A leucine in a loop of the target, a DUF2141 domain-containing protein from Alphaproteobacteria, lies against three aromatic side chains of a 64-residue minibinder and offers its backbone to a binder glutamate. Every structure and binding outcome here is computed, and none has been checked by experiment.

Target sequence: MACRRAAGAALGLLALNLAVPAQSEAGAPAATGTLDVHFEGLRSNKGTLRICLTRNPAFFPGKCDRDPASFKASVPARAGAQVSFGDLPPGDYALLALHDENDNAKIDTMLGIPREGVGFSRNPRIMFGPPRFEAVRIHIGPGTSGTTVKLQYFL

Starting binder: DWYFYLYDLLLKNQTKEFDKYFSEEEYKIWRKNKKKIEKIFRKYKNDDEKFYEEFIKLLKEILQ

Predicted structure:
Amino acid sequence: MACRRAAGAALGLLALNLAVPAQSEAGAPAATGTLDVHFEGLRSNKGTLRICLTRNPAFFPGKCDRDPASFKASVPARAGAQVSFGDLPPGDYALLALHDENDNAKIDTMLGIPREGVGFSRNPRIMFGPPRFEAVRIHIGPGTSGTTVKLQYFL
Amino acid sequence: DWYFYLYDLLLKNQTKEFDKYFSEEEYKIWRKNKKKIEKIFRKYKNDDEKFYEEFIKLLKEILQ
């Protein structure tokens, strides 16, 4: 008759099922911001102001319309033009404005120089190509912010 | 500075590389004004602000 040897107490470890911590509920959607934009310096009341707002430097400035997370708007070009962007996730944004005077929905250039007005957040001096994202960066937090964008014309 | 880079390529007549950057209309304007643009480039190669100002003046003259 073979004596039974004590079974290992290893089953006691399995009885220590750690209480799964209560999982945090998925949080409420983050608070959002609103950006009110006023436009100045239009040289004509022709056509459309086209605005693009991006958080991704890789799409600024030339590919802003290709950023699937961008916020876009168009308003008639006129004195006192303004636009409001609601439901903006908090973050750092760059704003590009185009005064599309001929309504072709394109940035018309001549040998790399814009033929129509452009504007950027923070109104940087534009001398040798488009500004860097860092030069135009604005922070949007919860609540309402305002900014003024001045259109600049070269040709 | 992409303007100087671009002009250096055009001075070497490497225009096939610029189909991505210029329309046919722009290329025709470049060809017609190449000597004037080259003169501005050579004169102001060390003064980007003055090059830009003179280039803008030329473009305004062309587009009148």

That leucine is L111, in the target loop that includes M110, G112 and I113. All edits are to the binder. Each mutant is made from and compared with the template, meaning the best design so far.

Binder E26, in helix 3, touches target M110 and hydrogen-bonds to the L111 backbone. In which bin does E26P belong: stronger predicted binder, weaker, or no change?

Prediction: Much weaker. The mutant cannot be placed reliably on the target. Proline cannot make the side-chain hydrogen bond and may also distort the helix.

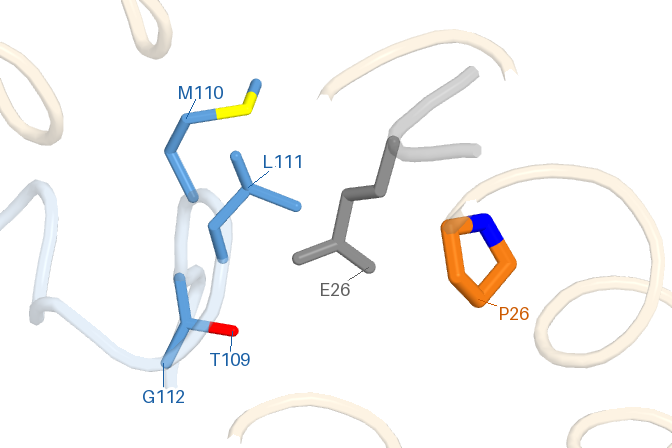
E26P near target M110 and L111, with the old side chain gray, the new one orange and target residues blue. Here and below, any dashes link polar atoms that lie close in one sampled model; the discussion ignores those that don't recur across predictions.

Binder Y3, in the N-terminal loop, rests on target G112 and I113 and hydrogen-bonds to the G112 backbone. Is Y3W modelled as a tighter or looser binder than the template?

Prediction: Tighter, and it becomes the template. W3 lies among target P114, V118, F120, I126, G129 and P130, while binder F4 makes a backbone hydrogen bond to target G112. The broad indole probably suits this nonpolar pocket.

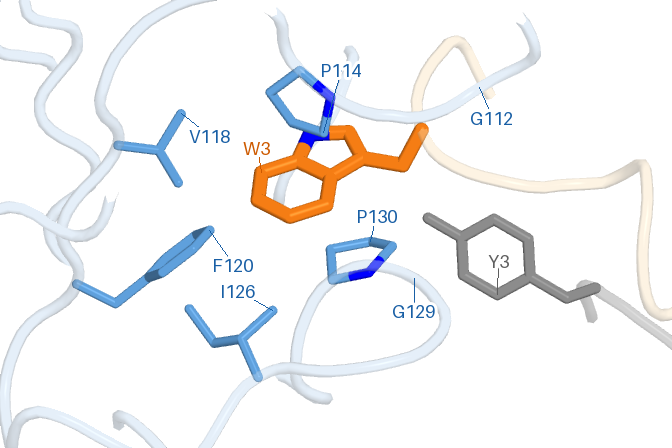
Y3W with target G112, P114, V118, F120, I126, G129 and P130.

Next door, binder W2 now leans on target I107 and P114. Where does W2N stand against the template in predicted binding?

Prediction: Ahead, so N2 is carried forward. It only grazes target G112, but binder W3 gains target I107, and binder Y5 reaches target L111 and the G112 backbone. A smaller residue may leave its neighbours room to settle.

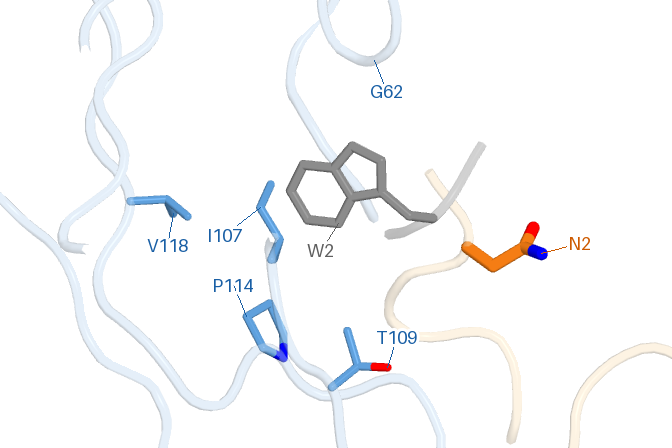
W2N with target G62, I107, T109, P114 and V118.

Binder F55, in helix 4, contacts both L111 and I113 of the target. Does F55L improve the computed affinity?

Prediction: No, it drops sharply. Leucine keeps I113 but loses L111, and binder W3 loses part of its pocket. The aromatic ring seems to provide the breadth to span both target side chains.

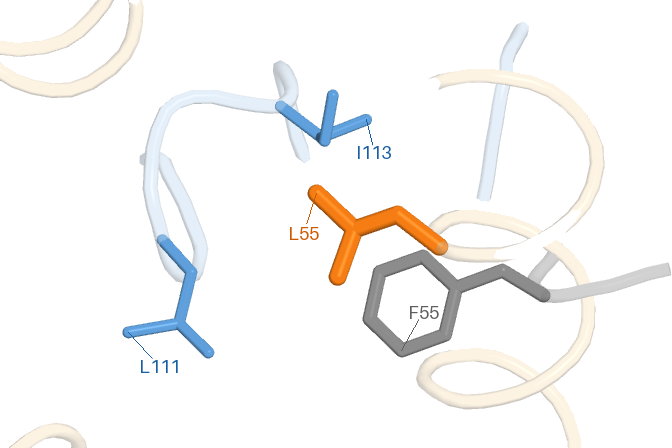
F55L with target L111 and I113.

Binder L6, in helix 1, just brushes target L111. What's the verdict on L6F?

Prediction: Unfavourable, with much weaker binding. F6 does settle against L111, but binder Y5 loses its hydrogen bond to target G112, and binder Y52 leaves target I113. The extra bulk may displace more useful contacts.

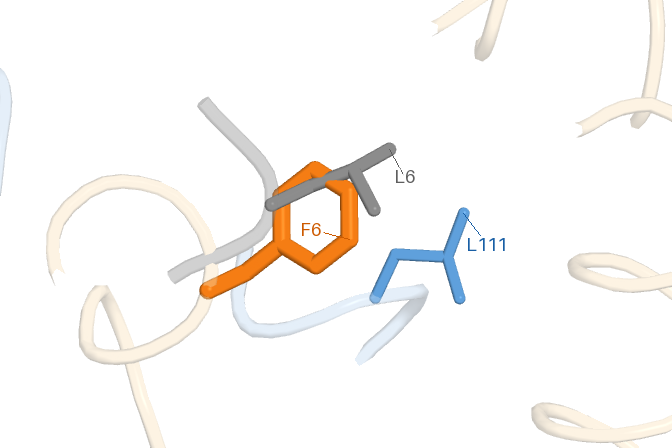
L6F beside target L111.

In the current template, binder E26 touches target L111 and hydrogen-bonds to its backbone. Is E26D likely to hurt the interaction?

Prediction: Yes, it likely does. Aspartate keeps both contacts, yet binder W3 loses target I107, P114 and V118. Holding the same bond with a shorter side chain may pull the partners out of register.

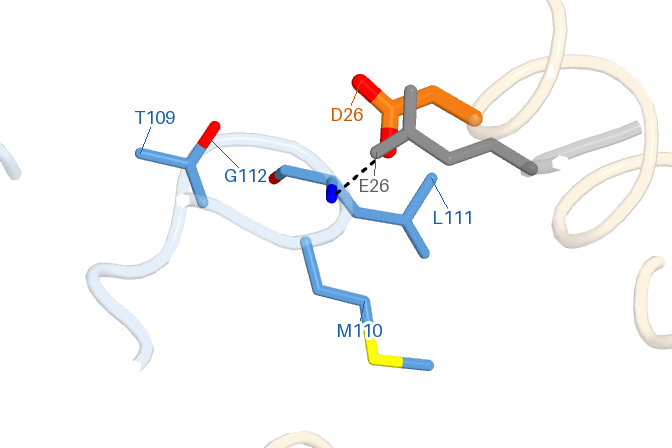
E26D with target T109, M110, L111 and G112.

Binder D1 skims target P61, G62, I107 and P130, while binder W3 fills the pocket around target F120. Do D1M and W3Y together sort as stronger predicted binding, weaker, or no change?

Prediction: Weaker. Both new side chains meet target L98 and I107, and Y3 also touches target T109 and P114, but it lacks the rest of tryptophan's pocket contacts. That loss is a plausible cause, though the two edits cannot be separated here.

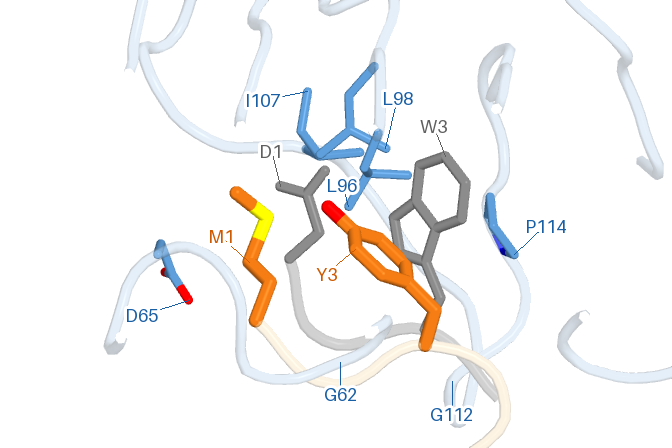
D1M and W3Y with target residues including L98, I107 and P114.

Binder F22 sits in a loop and presses against target L111. Is F22Q expected to bind more tightly or more loosely than the template?

Prediction: More loosely. Glutamine makes no lasting target contact, although binder F18 now reaches L111. A polar amide is probably a poor substitute for a ring covering a leucine.

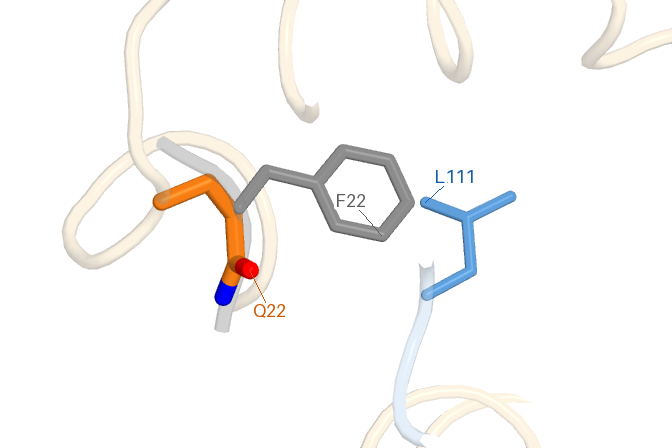
F22Q beside target L111.

Binder L63, near the end of helix 4, lies against target M110 and R115. Where does L63E place relative to the template in modelled binding?

Prediction: Far behind. Glutamate still touches M110 and forms a salt bridge with R115, but binder F4, Y52 and I56 each lose a nonpolar contact. The ion pair apparently does not repay the cost of putting a charge beside the methionine.

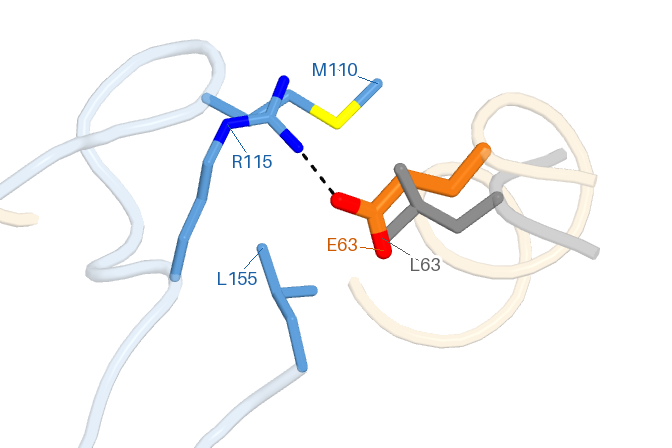
L63E with target M110, R115 and L155.

Binder F4 pairs its backbone with target G112 and nestles among target I113, P114, M127, F128 and F154. Does F4Y raise the predicted affinity?

Prediction: No, affinity drops. The backbone bond survives, but the ring loses P114 and F154 and picks up target G129, while binder Y5 lets go of target L111 and G112. The added hydroxyl may fit poorly in these nonpolar surroundings.

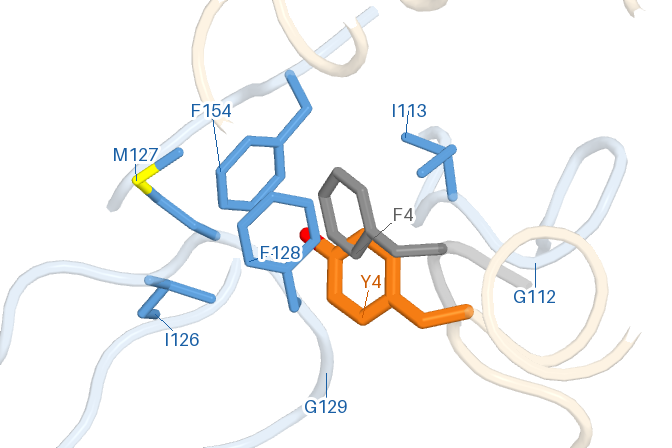
F4Y with target residues including G112, I113, F128 and F154.

Binder W3 reaches target I107, P114, V118, F120, I126, G129 and P130. What's the verdict on W3F?

Prediction: Strongly unfavourable for binding. Phenylalanine retains only P114, F120 and P130, and binder Y5 loses its hydrogen bond to target G112. A single ring seems too small to fill the pocket.

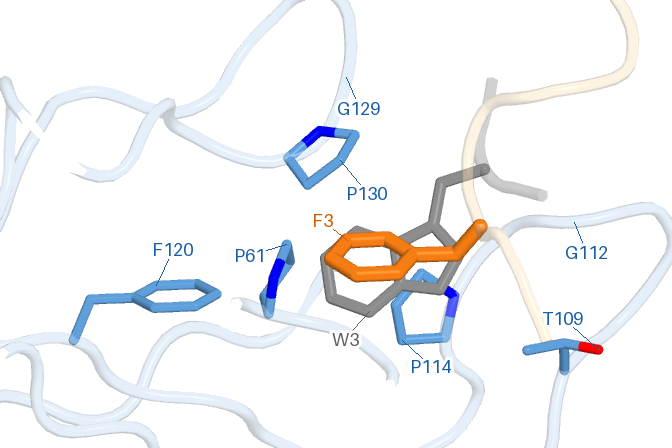
W3F with target residues including P114, F120, G129 and P130.

Binder I62, in helix 4, has no persistent contact with the target. Is I62V likely to harm the interaction?

Prediction: No, it probably stays about the same, and the template keeps I62. Valine is also clear of the target, which may be why removing a methyl group matters little.

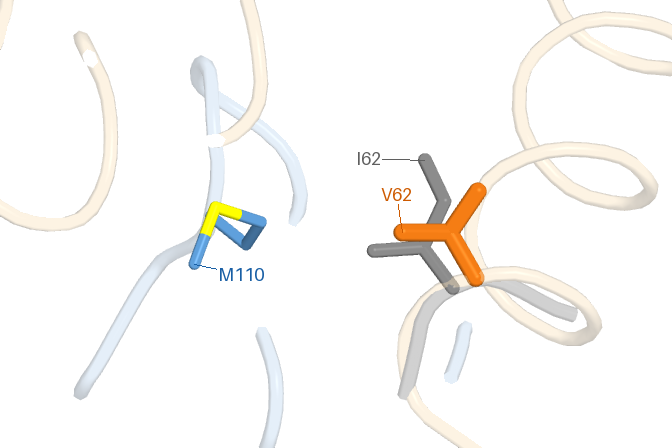
I62V shown with target M110.

Binder E26 holds the backbone of target L111 through its carboxylate. Which bin takes E26V: stronger predicted binder, weaker, or no change?

Prediction: Much weaker, with no dependable bound arrangement. Valine, like proline, lacks a hydrogen-bonding side chain. Since aspartate keeps the bond and costs less, the carboxylate itself appears to matter.

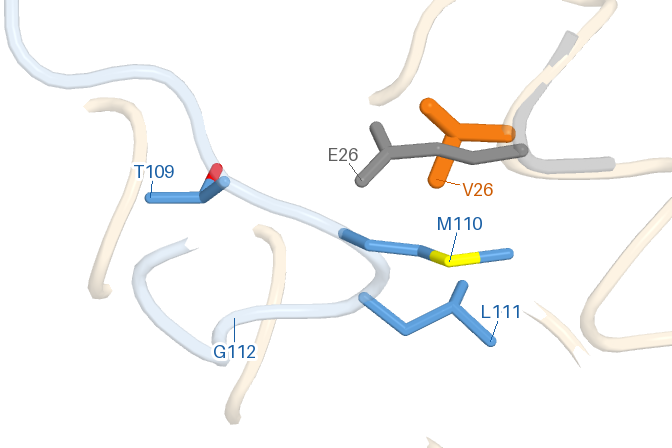
E26V with target T109, M110, L111 and G112.

Binder W3 occupies the pocket by target P114, and binder I56, in helix 4, touches target I113 and F154. With W3M and I56W together, is modelled binding tighter or looser?

Prediction: Far looser. No trustworthy complex emerges, so contacts cannot apportion the blame. Methionine may underfill the pocket, tryptophan may crowd the helix face, or both.

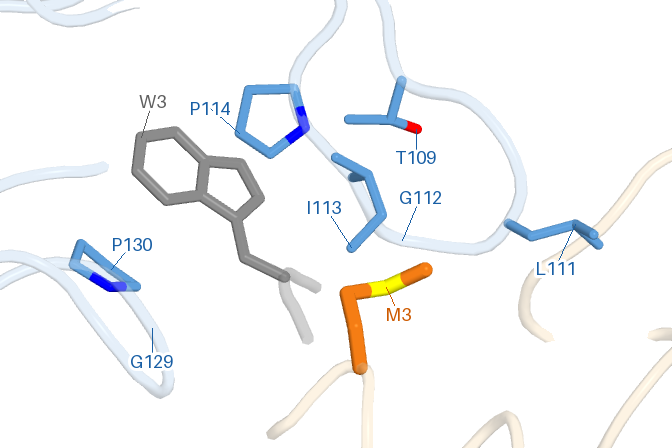
W3M, from the double mutant, with target residues including I113, P114 and P130.

Binder F22 covers target L111, and binder D48, in helix 4, touches target F128. Where does a mutant with F22W and D48K stand in predicted binding?

Prediction: Ahead of the template, and both edits are carried forward. Each new residue keeps the same partner, and binder W30 gains contact with L111. A larger ring may enclose the leucine better, and lysine's long chain may suit F128, but neither edit can be credited alone.

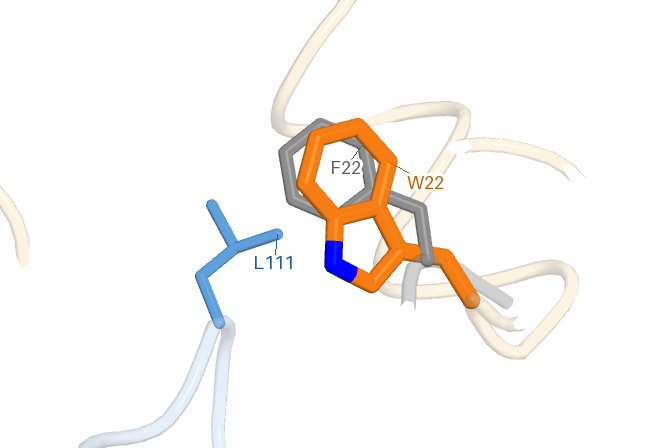
F22W, from the double mutant, beside target L111.

Binder W3 still sits among target I107, P114, V118, F120, G129 and P130, and binder K48 rests on target F128. Do W3F and K48D together improve the computed affinity?

Prediction: No, it falls steeply. F3 leaves the pocket and only grazes target L111 and F128, while D48 keeps its contact with F128. The earlier result for W3F alone makes it the likelier cause, and the share due to K48D is unknown.

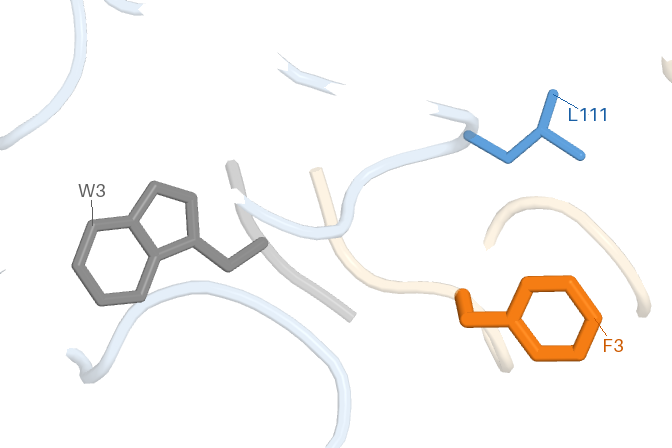
W3F, from the double mutant, with target L111.

Binder E25, in helix 3, lies against target M110 and forms a salt bridge with target R115. What's the verdict on E25V?

Prediction: Unfavourable, with weaker binding. Valine scarcely reaches M110 and cannot pair with R115, and the salt bridge from binder E49 to target R125 also disappears. Both the length and the charge of glutamate probably count here.

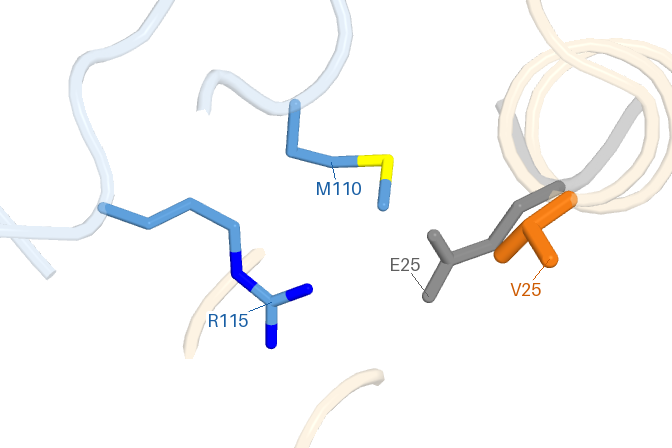
E25V with target M110 and R115.

The best design of the series carries W2N, Y3W, F22W and D48K. It is predicted to bind far better than the start, with a confidently modelled interface.

Final binder: DNWFYLYDLLLKNQTKEFDKYWSEEEYKIWRKNKKKIEKIFRKYKNDKEKFYEEFIKLLKEILQ

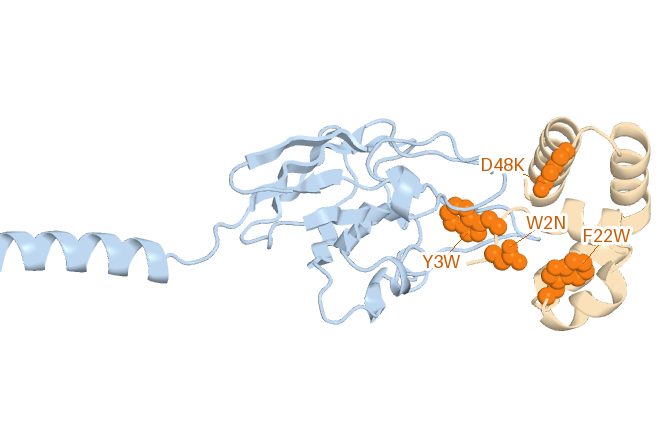
The final complex, with the target pale blue, the binder pale orange and the side chains that differ from the start as orange spheres.

So what does this target want from a binder? The predictions favor nonpolar cover for the target loop from M110 to P114, together with hydrogen bonds to its backbone. At the binder's N-terminus, they favor tryptophan at position 3, over tyrosine or phenylalanine, for the pocket around target V118 and F120. Beside it, asparagine does better than tryptophan at position 2, and phenylalanine better than tyrosine at 4. Binder F4 and Y5 both hydrogen-bond to the backbone of target G112.

Around target L111, the predictions favor aromatic rings at binder positions 22 and 55 and a glutamate at 26 to reach the backbone. Another glutamate at 25 pairs with target R115. Binder Y52, I56, L59 and L63 give helix 4 a largely nonpolar face for target M110, I113, F128, F154 and L155. Binder position 62 tolerates valine, and W22 and K48 are supported only as a pair.

The predictions disfavor shrinking the side chains at binder positions 3 and 55, shortening or removing the acid at 26, removing it at 25, adding bulk at 6, and putting a polar side chain at 22 or a negative charge at 63. A new contact, even a salt bridge, can accompany weaker predicted binding when the surrounding nonpolar packing is disturbed.